Student: The target is the ferrous iron transporter FeoA-like domain-containing protein from Vagococcus.

Target sequence: MQLTEAVIGQKYYVSELLLTGSSERHLANLGLVAGAPIRVISKKKSGDYIVKVKDSRLAMDDRVVNQIRITSEERQNQVPQTLAEISVGDSVVVDKIVGPKEVKRRLMDMGLTAGTPVVIRKVAPLGDPLELSVRGYELTLRKTEAETIMVKEG

Starting minibinder sequence: ETLYEALDRLLQRYRRKAGLSDEEVREAMTQALNSLWDWYWSGGEGSFDDFLRRPSFQRFMAYLKRILSPRLYRELRRELIRIFRRYAQ

Here is the predicted structure of the unmutated complex.
Amino acid sequence: MQLTEAVIGQKYYVSELLLTGSSERHLANLGLVAGAPIRVISKKKSGDYIVKVKDSRLAMDDRVVNQIRITSEERQNQVPQTLAEISVGDSVVVDKIVGPKEVKRRLMDMGLTAGTPVVIRKVAPLGDPLELSVRGYELTLRKTEAETIMVKEG
Amino acid sequence: ETLYEALDRLLQRYRRKAGLSDEEVREAMTQALNSLWDWYWSGGEGSFDDFLRRPSFQRFMAYLKRILSPRLYRELRRELIRIFRRYAQ
């Protein structure tokens, strides 16, 4: 449903963002991402909205508001992430591996099993290779291998 | 049993036998796992003797020689080769 259809004061969750460019990045830095809790605080006669996203209150005009889709259903992982999408220094947890059978087996043998914490240590300029810390040792992956590893927040 | 689990169990035993530091065990684990990972990146084709001749494996053996007595090195090398043979194929 659209954010314009929200009941004022009621808690929803972001299901989809149609924003692009620098606006997307700035709002993401303020917590406006898929799965985030979101609430309309007020609607002004000017057409501006005051919206609470996590712990931040944001003023949005109707053009921004119209690009936000919401749901009343809480979803723990609204956007699937691969290890290749994780920033240097961030810690994540392996969810599952969705690659070819042989790649999956080899990665699991290296200790990349479900529930295992991983930290991205280094990423080369083109995103390949990636150096990660797992189970107390360091492993270097190709981007294509990292793309097979689904992760979640720890 | 994963390769990680087999190597971890083996190296923890030698940590105690040889009095290795946490850093030495971590480095040994890193080199052990990356020796086989390097083999996988190369395609993993060829004989097991080809694996043993790779520079990454030879560097790992040289490292173990530096931190272990000659007797413990020979014992650990033998057990490592047994494990690697199971997973390199």
């Amino acid at each position: 449903m659209q954010l314009t259809e929200a009941v004022i004061g009621q808690k929803y969750y972001v299901s989809e963002l149609l924003l692009t460019g620098s606006s997307e990045r700035h709002l993401a830095n303020l917590g406006l991402v898929a799965g985030a809790p979101i609430r309309v605080i007020s609607k002004k006669k000017s057409g501006d909205y005051i919206v609470k996203v996590k712990d931040s209150r944001l003023a949005m005009d109707d053009r921004v508001v119209n690009q936000i889709r919401i749901t009343s259903e809480e979803r723990q992982n609204q956007v699937p992430q691969t290890l290749a999408e994780i920033s240097v220094g961030d810690s994540v947890v392996v969810d599952k591996i969705v690659g070819p059978k042989e790649v999956k087996r080899r990665l699991m043998d290296m200790g990349l099993t479900a529930g295992t914490p991983v930290v991205i240590r280094k990423v080369a300029p083109l995103g390949d290779p990636l150096e990660l810390s797992v189970r107390g040792y360091e492993l270097t992956l190709r981007k294509t291998e990292a793309e097979t590893i689904m992760v979640k927040e720890g | 049993e994963t390769l990680y689990e087999a190597l971890d169990r083996l190296l923890q035993r030698y940590r105690r036998k040889a009095g290795l530091s946490d850093e030495e065990v971590r480095e040994a684990m890193t080199q052990a796992l990356n020796s086989l990972w390097d083999w996988y990146w190369s395609g993993g084709e060829g004989s097991f003797d080809d694996f043993l001749r790779r520079p990454s494996f030879q560097r790992f053996m040289a490292y173990l020689k530096r931190i272990l007595s000659p007797r413990l090195y020979r014992e650990l090398r033998r057990e490592l080769i047994r494990i690697f043979r199971r997973y390199a194929q």

Tutor: Every structure and effect we discuss comes from computational prediction, and none from measurement.

Student: What does L33M do, in the binder's second helix?

Tutor: It is predicted to improve binding, so it becomes the reference. Both leucine and methionine lie against the target's M110 and Y137, but the flexible, unbranched methionine may fit between them more comfortably. Nearby, binder M29 now meets Y137, and binder T30 hydrogen-bonds to the backbone of target E138. A few other contacts fade, including a backbone hydrogen bond from binder L3 to target D109.

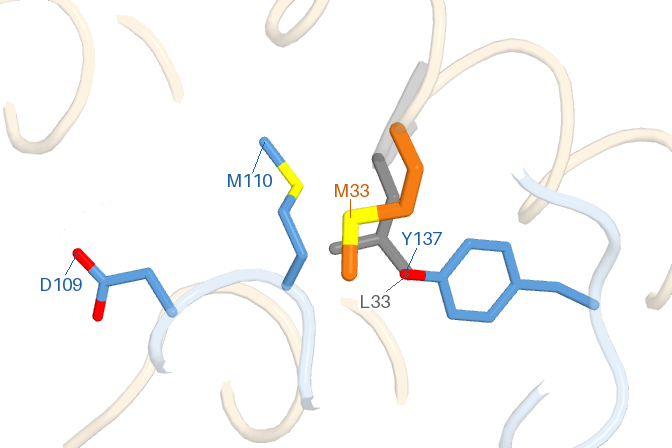
L33M beside target D109, M110 and Y137, with the old side chain in gray, the new one in orange and target residues in blue. Only one of the repeated predictions is pictured each time, with dashes for its possible hydrogen bonds; the description keeps to bonds found in a majority of the models.

Student: What about Y40H, further along that helix?

Tutor: Predicted binding stays about the same, and the reference keeps tyrosine. Y40 touches the target's R106 and M110, while the smaller histidine ring reaches only R106. Binder Q89 also gains a backbone hydrogen bond to R106, which might offset the loss.

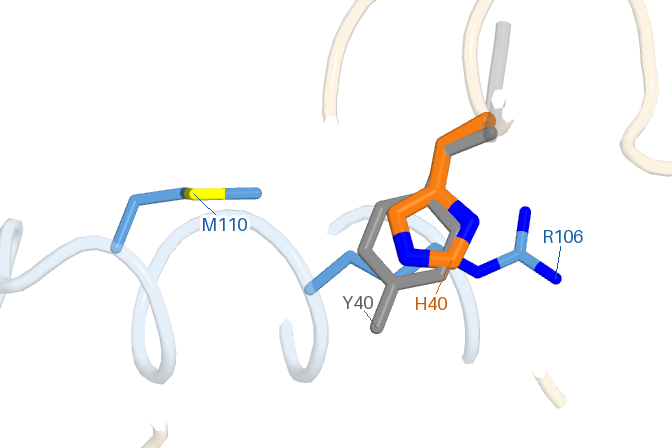
Y40H with target R106 and M110.

Student: How does M33R fare?

Tutor: This mutation is predicted to impair binding severely. Methionine rests against target M110 and Y137, whereas with arginine no reliable bound arrangement emerges, so there are no new contacts to read. A likely cause is the cost of putting a charge into a largely nonpolar spot.

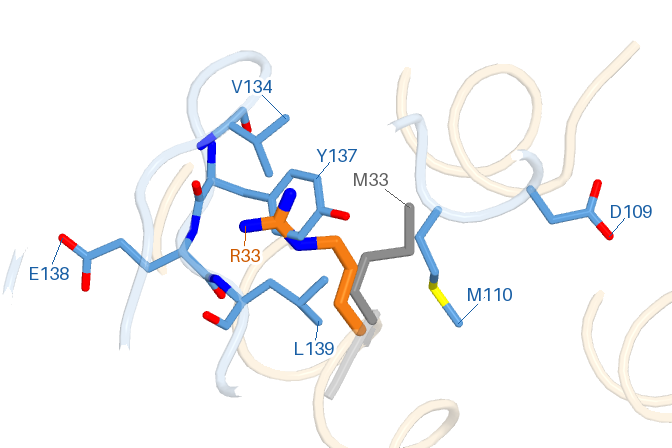
M33R laid onto the earlier design's pose, among target D109, M110, V134, Y137, E138 and L139.

Student: And T30V?

Tutor: It is predicted to impair binding greatly, leaving the binder's placement uncertain. T30 touches target E138 and hydrogen-bonds to its backbone. Valine has almost the same shape, with a methyl in place of the hydroxyl, which suggests that the hydrogen bond to the target's strand is what matters.

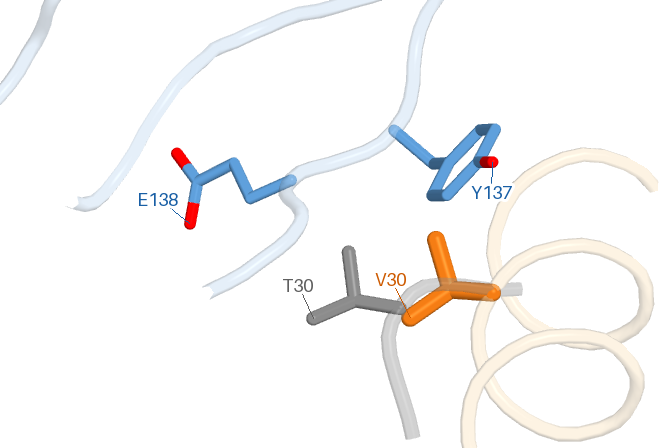
T30V next to target Y137 and E138.

Student: What happens with N34L, one helical turn on?

Tutor: Leucine is predicted to impair binding sharply. N34 hydrogen-bonds to the backbone of target E138 and T140 and lies against L139, while the mutant has no dependable docked structure. An asparagine amide can both donate and accept hydrogen bonds, which suits an exposed strand edge. Leucine is similar in size but can do neither.

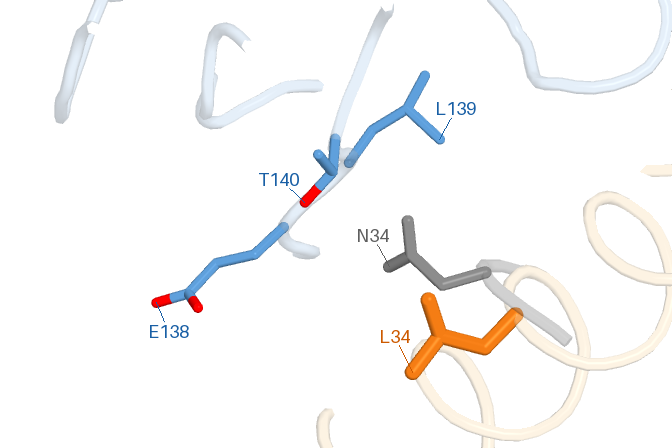
N34L along target E138, L139 and T140.

Student: What is the effect of W41Q?

Tutor: It is predicted to improve binding substantially, and the reference now carries L33M and W41Q. Tryptophan contacts target V103 and E145, with a hydrogen bond to E145. Glutamine keeps that bond and trades V103 for R142. A slim polar side chain probably suits those two charged neighbours better than a bulky ring does.

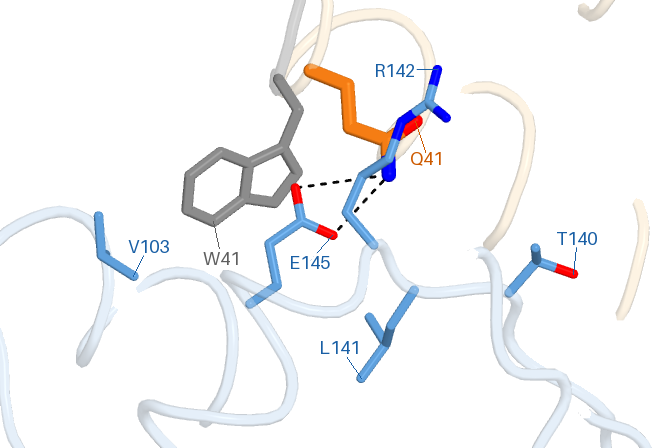
W41Q with target V103, T140, L141, R142 and E145.

Student: How about L36V?

Tutor: The mutation is predicted to impair binding, so leucine stays. Neither residue touches the target consistently, so direct contacts don't explain the result. Hydrogen bonds shift elsewhere: the one to the target's T140 backbone passes from binder N34 to W37, and W37 loses its bond to E145. Valine branches close to the backbone and favors helices less than leucine does, so it may unsettle this helix.

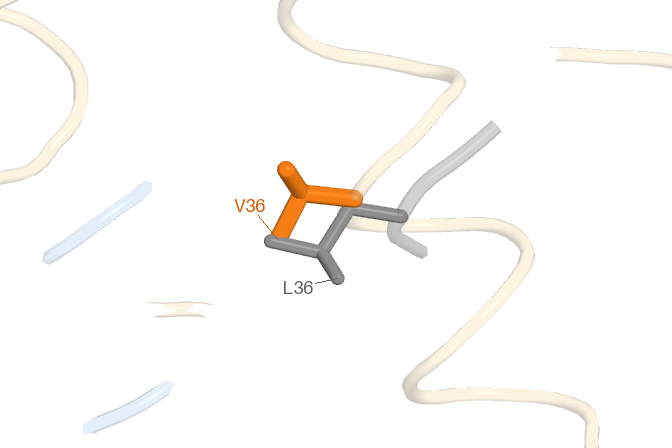
L36V, with no target residue close enough to be drawn.

Student: What does M33Y give?

Tutor: Tyrosine is predicted to impair binding heavily. The methionine contacts with target M110 and Y137 give way to a complex that cannot be modelled with confidence. Tyrosine is uncharged, so charge cannot be the only concern here. Its rigid ring may be too wide for a space that takes leucine or methionine.

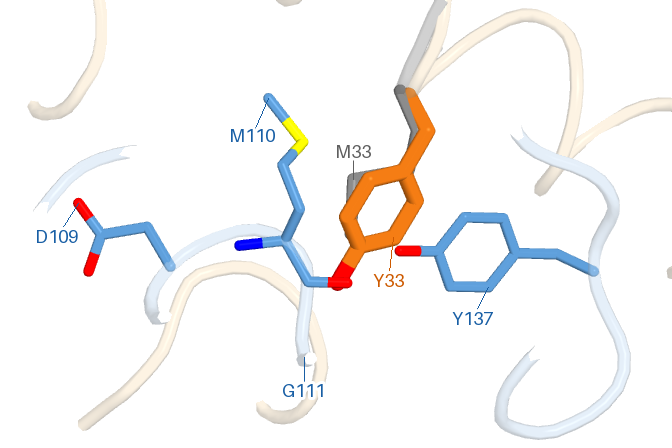
M33Y near target D109, M110, G111 and Y137.

Student: What if N34L is made now that the reference has Q41?

Tutor: It is again predicted to impair binding by a wide margin. This time there is a structure to inspect, and leucine only grazes target E138. The hydrogen bonds to the E138 and T140 backbone are gone, as is the contact with L139, and contacts at the binder's N-terminus rearrange. Both backgrounds point to a need for a polar partner to the strand.

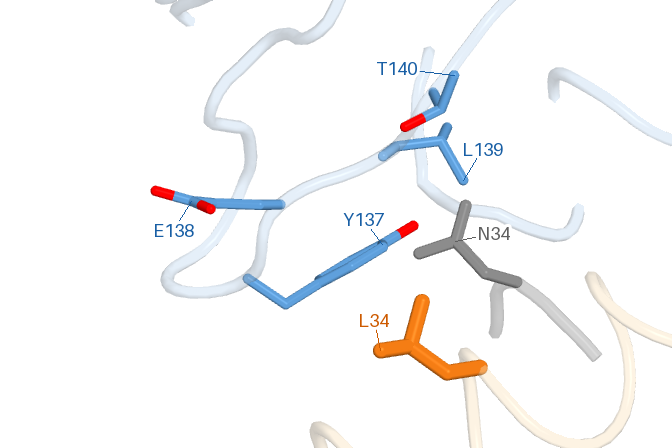
N34L beside target Y137, E138, L139 and T140.

Student: And Y40K?

Tutor: That is predicted to impair binding drastically. In the current reference Y40 leans on target R106, but with lysine the binder finds no convincing position. A ring can lie flat against arginine, whereas lysine brings a second positive charge. Repulsion, loss of the ring or both could be responsible.

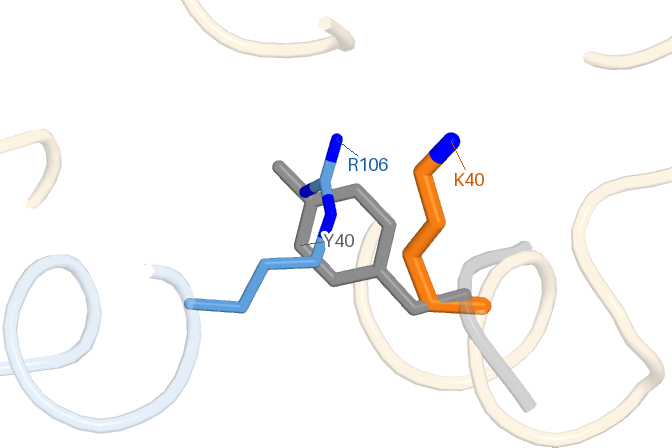
Y40K next to target R106.

Student: How does M33K compare with the reference?

Tutor: It is predicted to impair binding markedly, and no trustworthy complex replaces the one with methionine against target M110 and Y137. Lysine is unbranched and flexible like methionine, so those traits alone seem insufficient. Together with arginine and tyrosine, it suggests that this site wants a nonpolar side chain of moderate size.

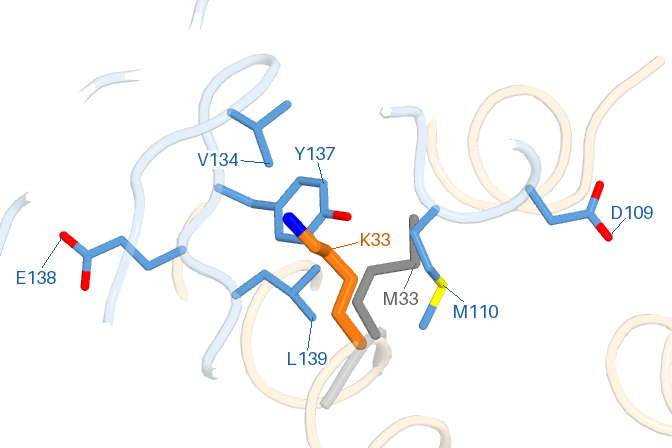
M33K laid onto the earlier design's pose, with target D109, M110, V134, Y137, E138 and L139.

Student: What comes of M29L?

Tutor: Leucine here is predicted to impair binding. It still touches target Y137, as methionine does, and binder W37 even gains a hydrogen bond to the T140 backbone, so the contacts offer no clear explanation. Perhaps the longer, sulfur-containing methionine settles against the aromatic ring more closely.

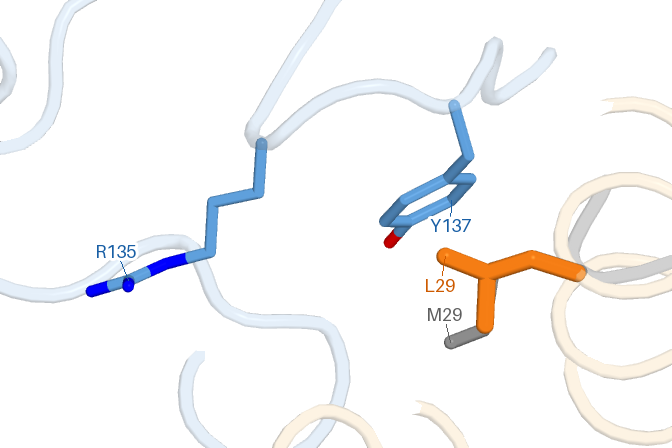
M29L with target R135 and Y137.

Student: And M29I, at the same position?

Tutor: It is predicted to impair binding far more, to the point that the binding mode is unresolved. Both substitutes are hydrophobic, so the fit against target Y137 probably depends on shape. Methionine is unbranched, leucine branches partway out, and isoleucine branches next to the backbone, where it may restrict the fit most.

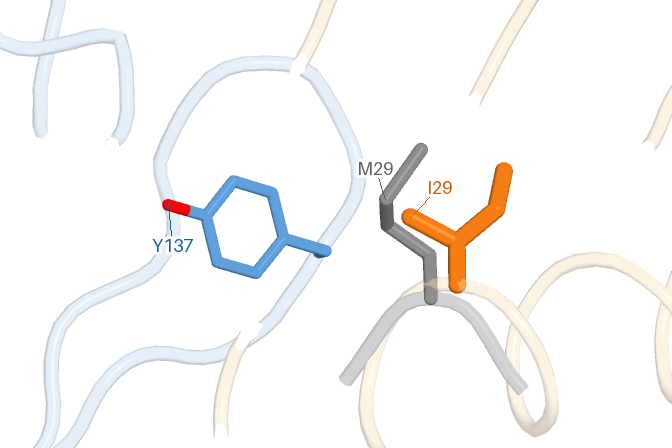
M29I beside target Y137.

Student: What does R26A do?

Tutor: Alanine is predicted to impair binding, so arginine is retained. R26 only brushes target G136, Y137 and E138, and alanine keeps faint contact with the first two. Such light contacts explain little, though removing a positive charge near the acidic E138 could cost some attraction.

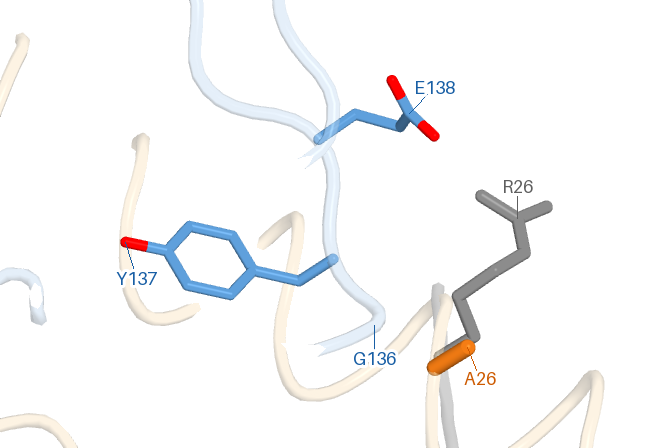
R26A near target G136, Y137 and E138.

Student: What about W37M?

Tutor: This mutation is predicted to improve binding, and it joins L33M and W41Q in the reference. Tryptophan touches target R106, L107, M110, L139, L141 and E145, and hydrogen-bonds to E145. Methionine keeps only M110 and L139, but binder L36 and Y40 now reach M110 as well. The large ring may have been holding the helix away, with methionine letting its neighbours close in. A residue with many contacts need not be the best fit.

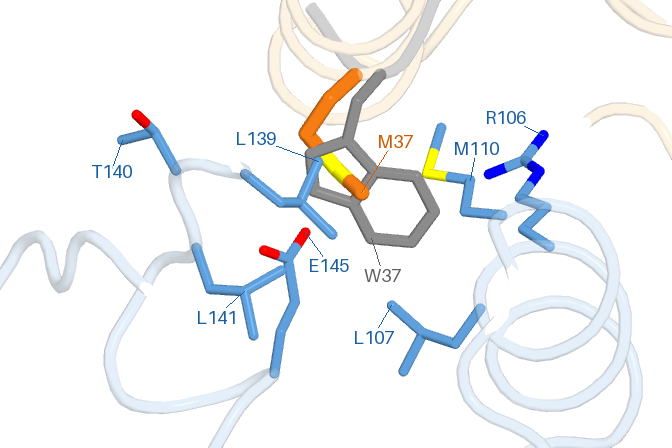
W37M among target R106, L107, M110, L139, T140, L141 and E145.

Student: How does Y40W turn out?

Tutor: Predicted binding is essentially unchanged, and tyrosine stays. Tryptophan touches the same target residues, R106 and M110. New hydrogen bonds involving backbone appear between binder L3 and target D109 and between binder Q41 and target T140, without a net benefit. Histidine, tyrosine and tryptophan all serve here while lysine does not, so an aromatic ring seems to matter more than its size.

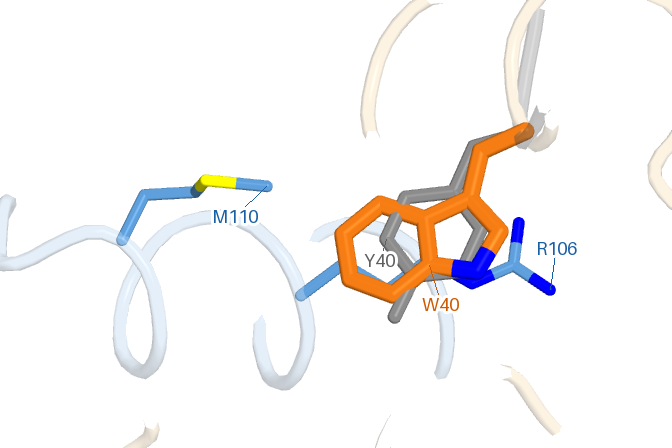
Y40W against target R106 and M110.

Student: Which design is best overall?

Tutor: The one carrying L33M, W37M and W41Q. It is predicted to improve binding greatly over the starting design, and its interface is modelled with confidence.

Final sequence: ETLYEALDRLLQRYRRKAGLSDEEVREAMTQAMNSLMDWYQSGGEGSFDDFLRRPSFQRFMAYLKRILSPRLYRELRRELIRIFRRYAQ

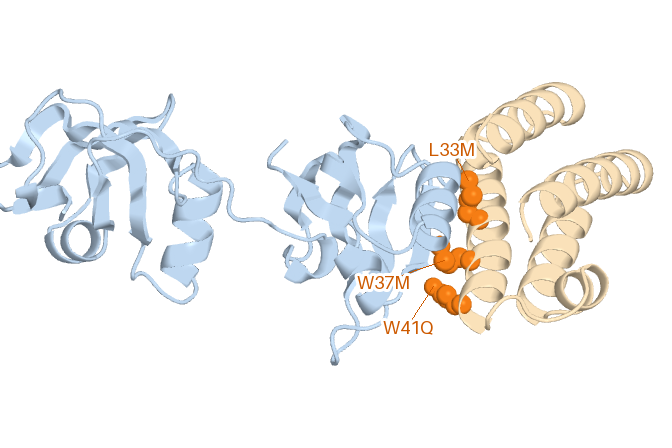
The whole final complex, with the target in pale blue, the binder in pale orange and the side chains that differ from the start as orange spheres.

Student: So what does this target want from a binder?

Tutor: The predictions favor a helix that covers the target's nonpolar patch at M110, Y137 and L139 while hydrogen-bonding to the adjoining strand. Methionine is preferred at binder positions 29, 33 and 37, with leucine at 36. T30 and N34 supply the polar groups for the backbone of target E138 and T140. Position 40 suits an aromatic ring against target R106, position 41 suits glutamine beside R142 and E145, and arginine does better than alanine at 26. Binder T2, L3, Y4 and Y87 also gather around target D109, although no mutation tests them.

The predictions disfavor charged residues or tyrosine at 33, nonpolar replacements at 30 and 34, branched side chains at 29, valine at 36 and lysine at 40. At 37 and 41, they favor slimmer side chains over tryptophan.